Scientist: The binder covers a surface of helices and adjoining loops on a helix-turn-helix transcriptional regulator from Lactobacillaceae.

Target: MSLKEIRKQRGITQLNLVDMLYEDKYIISATVISNFEHGKSIEIDTINRIAKVLNVPVEELYTDEIRASNSK

Starting binder: SRVDVKLLQIIFNISEKDARKIVEANPGFIPDDVKDELVEAIKKGDLAGVEYIMRHLHRDAKLLGGNYKLPEPSPEVAEKLKEVLEKEYGAKFN

Co-folded model of the target and the binder:
Amino acid sequence: MSLKEIRKQRGITQLNLVDMLYEDKYIISATVISNFEHGKSIEIDTINRIAKVLNVPVEELYTDEIRASNSK
Amino acid sequence: SRVDVKLLQIIFNISEKDARKIVEANPGFIPDDVKDELVEAIKKGDLAGVEYIMRHLHRDAKLLGGNYKLPEPSPEVAEKLKEVLEKEYGAKFN
């Protein structure tokens, strides 16, 4: 699955996710989320915090293609 | 992008030159998903939703060192945003 798919399944917009992170004392812009969803890199602290607020394993936030590549 | 420049001119009530500086220094300052949310809020006449989006962009600008006023979301502001989204982003309002 991926971050975009997970948040869409839960009805969470990019801006809603920014708010959830803000409530957890972690401040980022929607641009950071959008860049990650378009295949750009992300800081480890940021992806870990996203995984925390969504209560999912970090591995679920990456596309199946990226996960398959990394399993080697 | 040209649509992002025009949207920021309206949202922050700033010159084209100043809006262009934001967009050129920060590619993707307004993600397409956020533009889509703005379209949906305008379709619904949801001024609170428009304000929500404007407040987020304002906070993002402050994180980048920008010190812009946050204009009140009004029907006139929403109409200007609608025109830009329709003409420059291809949004459909009916």
């Amino acid at each position: 699955m991926s971050l975009k798919e997970i948040r869409k399944q839960r009805g969470i917009t990019q801006l809603n996710l920014v708010d959830m992170l803000y409530e957890d004392k972690y401040i980022i812009s929607a641009t950071v989320i959008s860049n990650f969803e378009h295949g750009k890199s992300i800081e480890i602290d940021t992806i870990n915090r996203i995984a925390k607020v969504l209560n999912v394993p970090v591995e679920e936030l990456y596309t199946d293609e990226i996960r398959a590549s990394n399993s080697k | 992008s040209r649509v992002d420049v025009k949207l920021l001119q309206i949202i922050f009530n700033i010159s084209e030159k100043d809006a262009r500086k934001i967009v050129e220094a920060n590619p993707g300052f307004i993600p397409d998903d956020v533009k889509d949310e703005l379209v949906e809020a305008i379709k619904k006449g949801d001024l609170a939703g428009v304000e929500y989006i404007m407040r987020h962009l304002h906070r993002d600008a402050k994180l980048l060192g920008g010190n812009y006023k946050l204009p009140e979301p009004s029907p006139e502001v929403a109409e200007k945003l609608k025109e830009v989204l329709e003409k420059e982003y291809g949004a459909k309002f009916n």

Colleague: Every structure and binding effect here comes from computation, not experiment.

Scientist: In the first round, is predicted binding diminished by the binder substitutions E37R+H56V?

Colleague: Yes, greatly, and no reliable pose emerges. In the starting binder, E37 rests on target T13, while H56 lies against target L15 and V18 and hydrogen-bonds to D19. Valine cannot make that bond, though either substitution could be responsible.

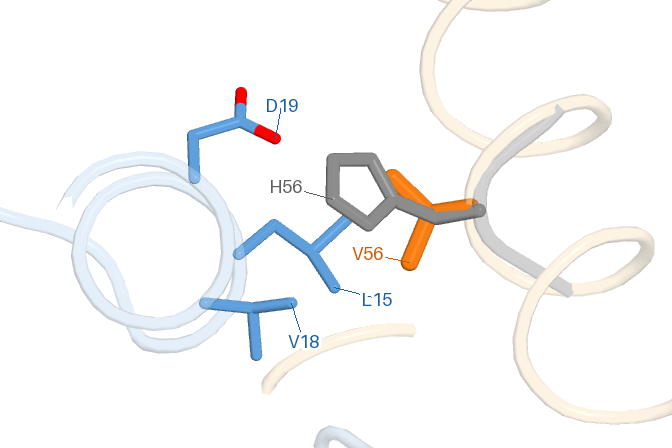
H56V overlaid on the earlier pose near target L15, V18 and D19, with the old side chain gray, the new orange and target residues blue. Each close-up shows one of several predicted models, with close polar atoms joined by dashes; some don't hold up in repeat predictions, and the text doesn't count them.

Scientist: Is G28H+L63M predicted to bind worse than the current lead, our starting design?

Colleague: Yes, far worse. Loop position 28 keeps its backbone hydrogen bond to target T31, and M63 in helix 4 adds target S29 to leucine's contact with I27. These contacts don't explain the drop.

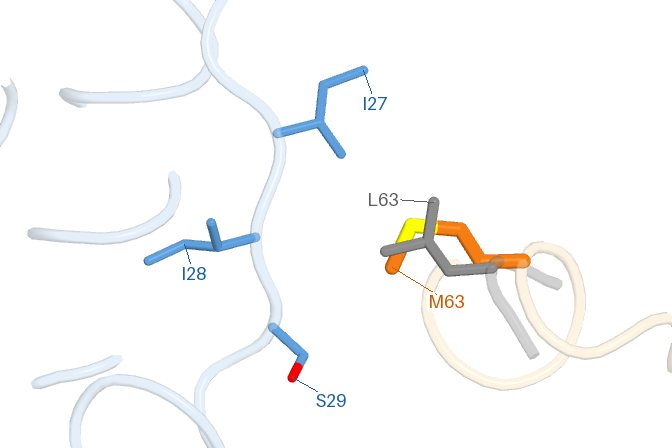
L63M beside target I27, I28 and S29.

Scientist: Does F29N make a weaker binder in the model?

Colleague: Yes, weaker. Both side chains only graze target T31, so the aromatic ring may matter more for supporting the binder's own loop.

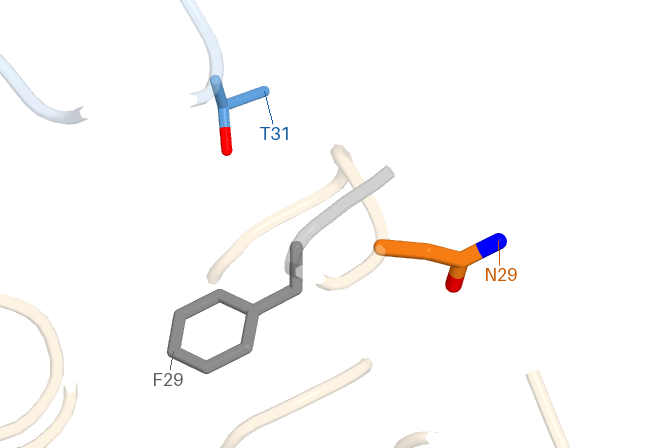
F29N beside target T31.

Scientist: Does D4E diminish predicted binding?

Colleague: No, it is about the same. Neither acid makes lasting target contact from helix 1, and the starting design remains the current lead.

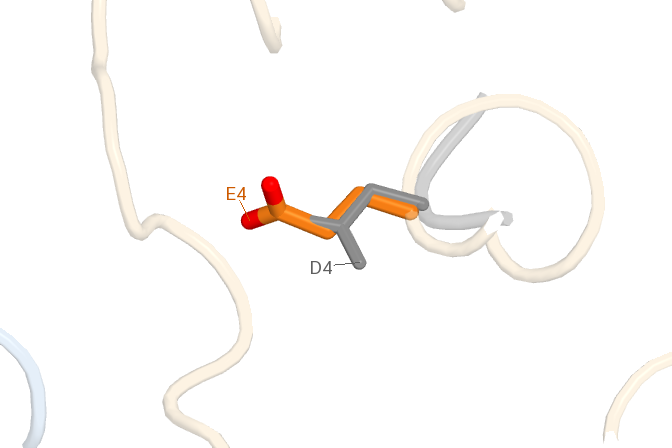
D4E, with no target residue close enough to draw.

Scientist: Is H56R expected to bind worse?

Colleague: Yes, far worse, with no dependable pose. Arginine could in principle pair with target D19, but histidine's compact ring probably suits this helix 4 site by combining that hydrogen bond with packing against target L15 and V18.

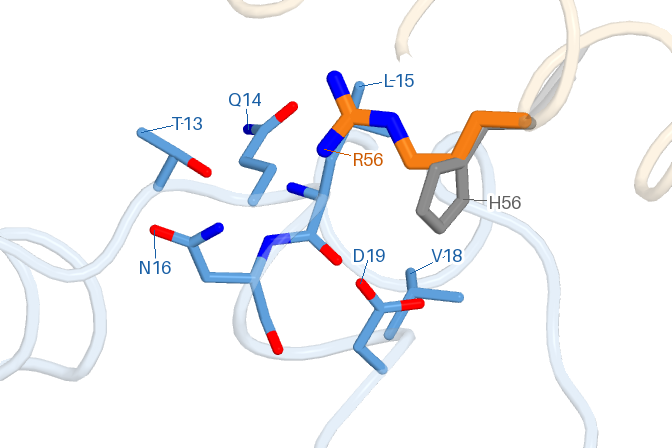
H56R overlaid on the earlier pose near target L15, V18 and D19.

Scientist: Does E37Q+Y52Q weaken modelled binding?

Colleague: Yes, greatly. In helix 3, Q37 gains a hydrogen bond to target T13 and contact with L15. But Y52 in helix 4 lies against target L15 and D19, hydrogen-bonding to N16, D19 and the L15 backbone, whereas Q52 only brushes D19. Binder H56 also loses target V18. Those losses plausibly outweigh the gains.

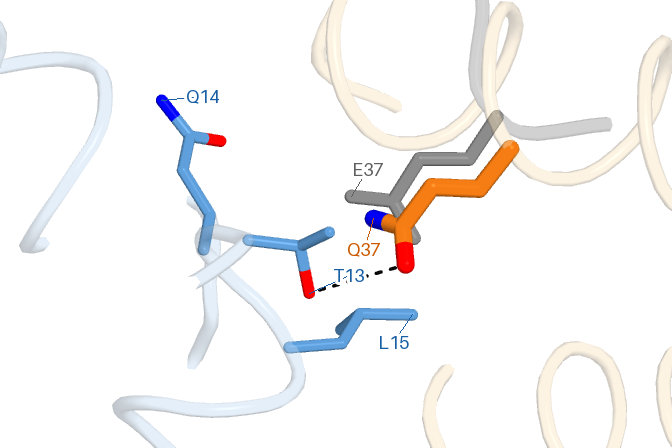
E37Q beside target T13, Q14 and L15.

Scientist: Is predicted binding diminished with P31S+Y52K?

Colleague: Yes, sharply, and the pose is uncertain. The pair removes both tyrosine's network and a loop proline that sits against target A30 and S34. Their effects can't be separated.

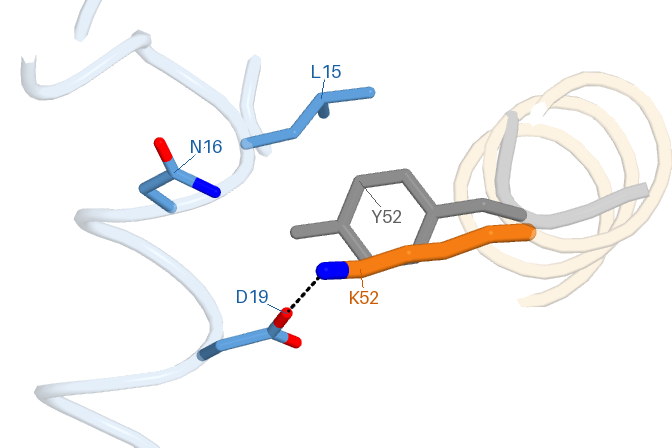
Y52K near target L15, N16 and D19.

Scientist: Is G28A+Y52W a worse binder by prediction?

Colleague: Yes, worse. A28 retains the backbone bond to target T31. Tryptophan keeps the packing and the bond to target D19, but loses those to N16 and the L15 backbone, perhaps for lack of tyrosine's hydroxyl. Alanine may contribute too.

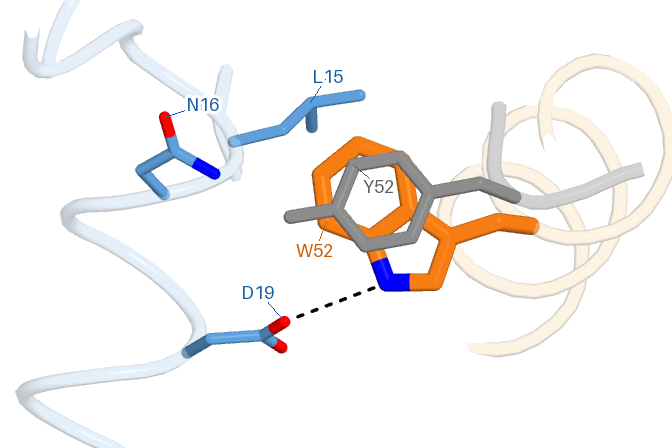
Y52W beside target L15, N16 and D19.

Scientist: Does N26E+V50I make a weaker binder in the model?

Colleague: No, a stronger one, and it becomes the current lead. The longer E26 reaches from the loop to target T31, which asparagine doesn't steadily touch. Position 50 in helix 4 has no lasting target contact either way, but could help internal packing.

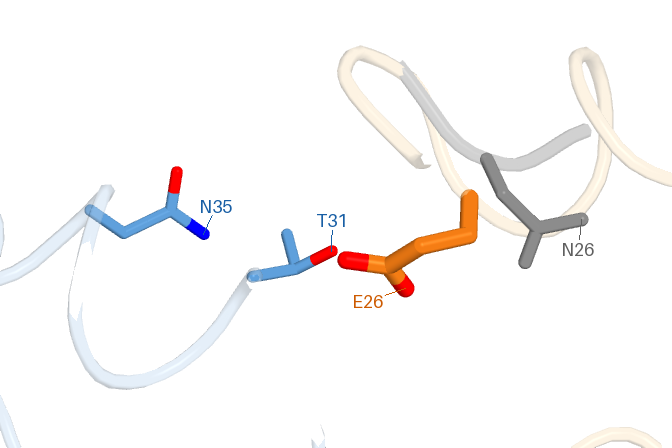
N26E near target T31 and N35.

Scientist: Does P31V diminish predicted binding?

Colleague: Yes, greatly. Valine still touches target S34 but trades A30 for T31. Proline's ring restrains the backbone, so it probably holds this loop in a shape that fits.

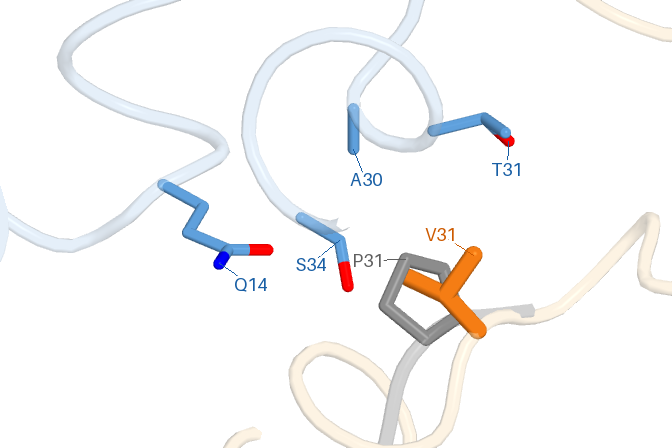
P31V near target A30, T31 and S34.

Scientist: Is F29S+I53M expected to bind worse than the current lead?

Colleague: Yes, far worse, without a trustworthy pose. Serine removes the loop's aromatic ring, while flexible methionine replaces a branched helix 4 residue resting on target L15. Either could hurt.

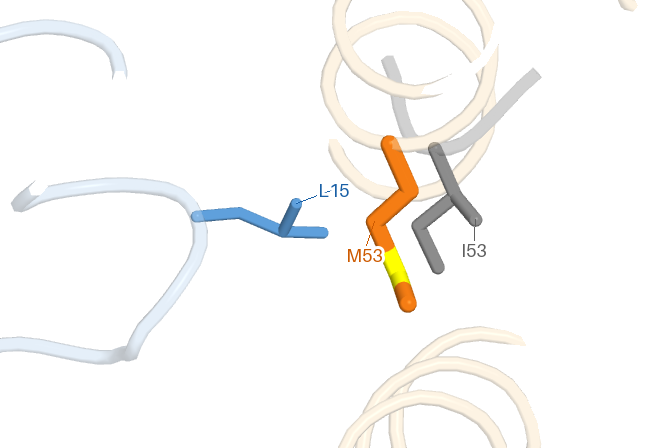
I53M near target L15.

Scientist: Does F29R weaken modelled binding?

Colleague: Yes, substantially. R29 gains a backbone hydrogen bond to target T31, but binder E26 loses its contact there. As with asparagine, a polar replacement may leave the loop poorly supported.

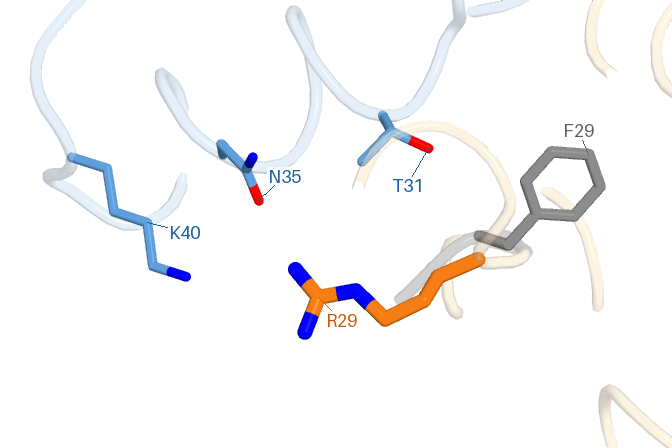
F29R near target T31, N35 and K40.

Scientist: Is predicted binding diminished with L63Y?

Colleague: Yes, diminished. Tyrosine meets target I27 just as leucine does, so the contacts offer no explanation.

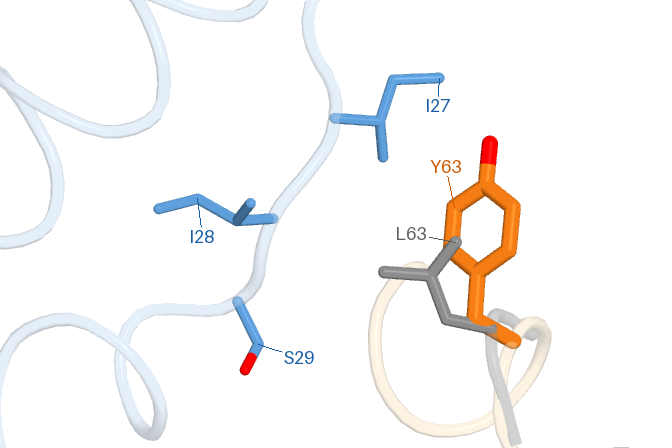
L63Y beside target I27, I28 and S29.

Scientist: Is G28N predicted to bind worse?

Colleague: No, better, and it joins N26E+V50I in the current lead. Asparagine keeps the backbone bond to target T31 and adds hydrogen bonds to S34 and N35. Its amide, both donor and acceptor, seems well matched to this polar patch, where histidine and alanine add no bonds.

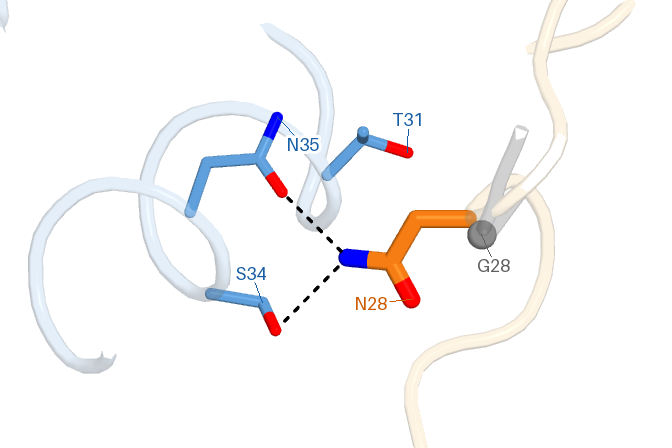
G28N beside target T31, S34 and N35.

Scientist: Does Y52R make a weaker binder in the model?

Colleague: No, binding is about unchanged, so the current lead stays. Arginine exchanges tyrosine's network for a salt bridge to target D19, which binder R59 gives up. Meanwhile, hydrogen bonds appear from binder F29's backbone to target T31, binder D33 to the target Q14 backbone, and binder E37 to target T13. Gains and losses apparently balance.

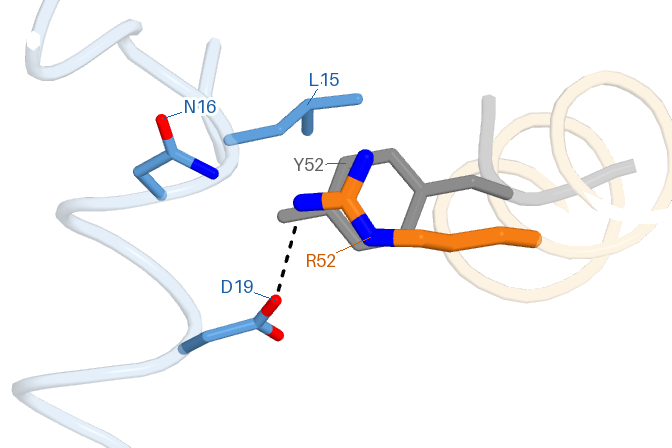
Y52R beside target L15, N16 and D19.

Scientist: Does E26Q+Y52R diminish predicted binding?

Colleague: No, it enhances it, and both substitutions enter the current lead. R52 brings the same rearrangement, and binder L63 leaves target I27. Since Y52R alone is neutral, E26Q appears to supply the gain, at least alongside arginine. Glutamine touches target T31 as glutamate does, so the contacts don't show why removing the charge helps.

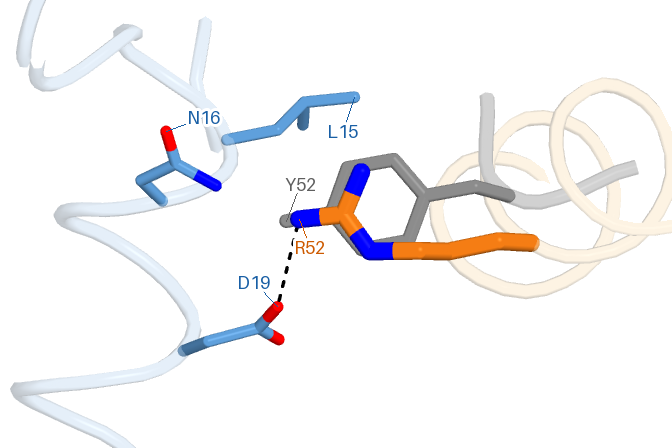
Y52R, in the E26Q+Y52R variant, beside target L15, N16 and D19.

Scientist: Is N28T+D33A expected to bind worse than that lead?

Colleague: Yes, far worse. T28 keeps its bonds to target T31 and N35 but loses S34. In helix 3, A33 still touches target Q14, yet gives up aspartate's bond to that backbone and its salt bridge to target R7. Both losses may count, despite binder L63 regaining target I27.

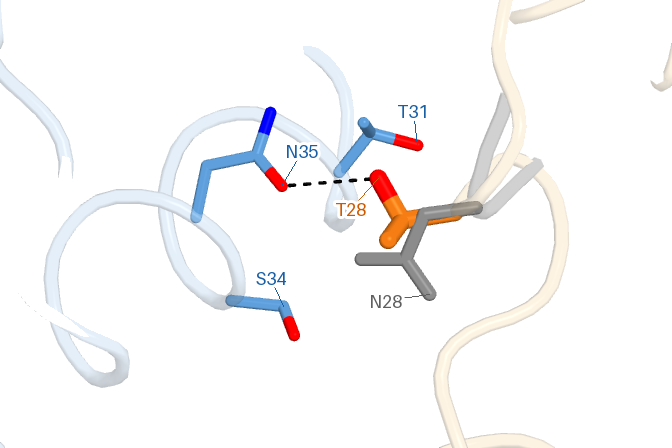
N28T beside target T31, S34 and N35.

Scientist: Does N28S+D33E weaken modelled binding?

Colleague: Yes, it does. The shorter S28 bonds to neither target S34 nor N35. E33 preserves aspartate's contacts but sits near the like-charged target E37. Binder L63 again regains target I27, while binder I53 loses target L15. No single cause stands out.

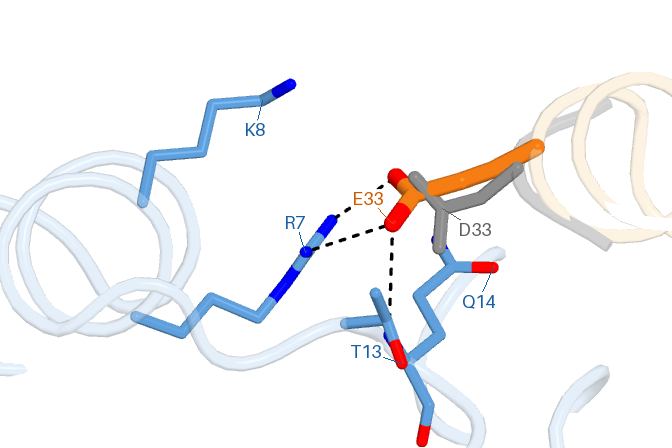
D33E near target R7, K8, T13 and Q14.

Scientist: Which design comes out best overall?

Colleague: The one carrying N26Q+G28N+V50I+Y52R relative to the start. It is predicted to bind far better, with a confidently modelled interface.

Final binder: SRVDVKLLQIIFNISEKDARKIVEAQPNFIPDDVKDELVEAIKKGDLAGIERIMRHLHRDAKLLGGNYKLPEPSPEVAEKLKEVLEKEYGAKFN

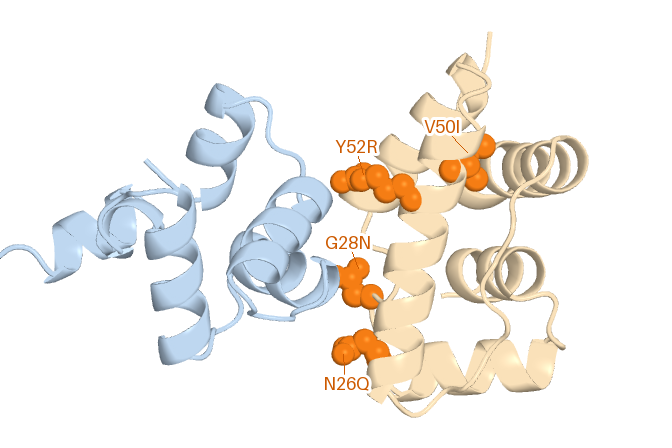
The final complex, with the target pale blue, the binder pale orange and side chains differing from the start as orange spheres.

Scientist: What does this target want from a binder?

Colleague: The predictions favor a binder loop fitted to target A30, T31, S34 and N35: neutral glutamine at 26, a hydrogen-bonding asparagine at 28, phenylalanine at 29 and rigid proline at 31.

In the best model, binder V34, E37, I53 and H56 pack around target L15, and an acid at binder 33 pairs with target R7, although only position 56 among these is tested alone. Target D19 is served by histidine at 56 and tyrosine or arginine at 52, with arginine preferred when accompanied by Q26.

The predictions argue against polar replacements at binder 29, valine at 31, arginine at 56 and tyrosine at 63. Paired substitutions also suggest avoiding changes that sacrifice the bonds to target R7, S34 and N35.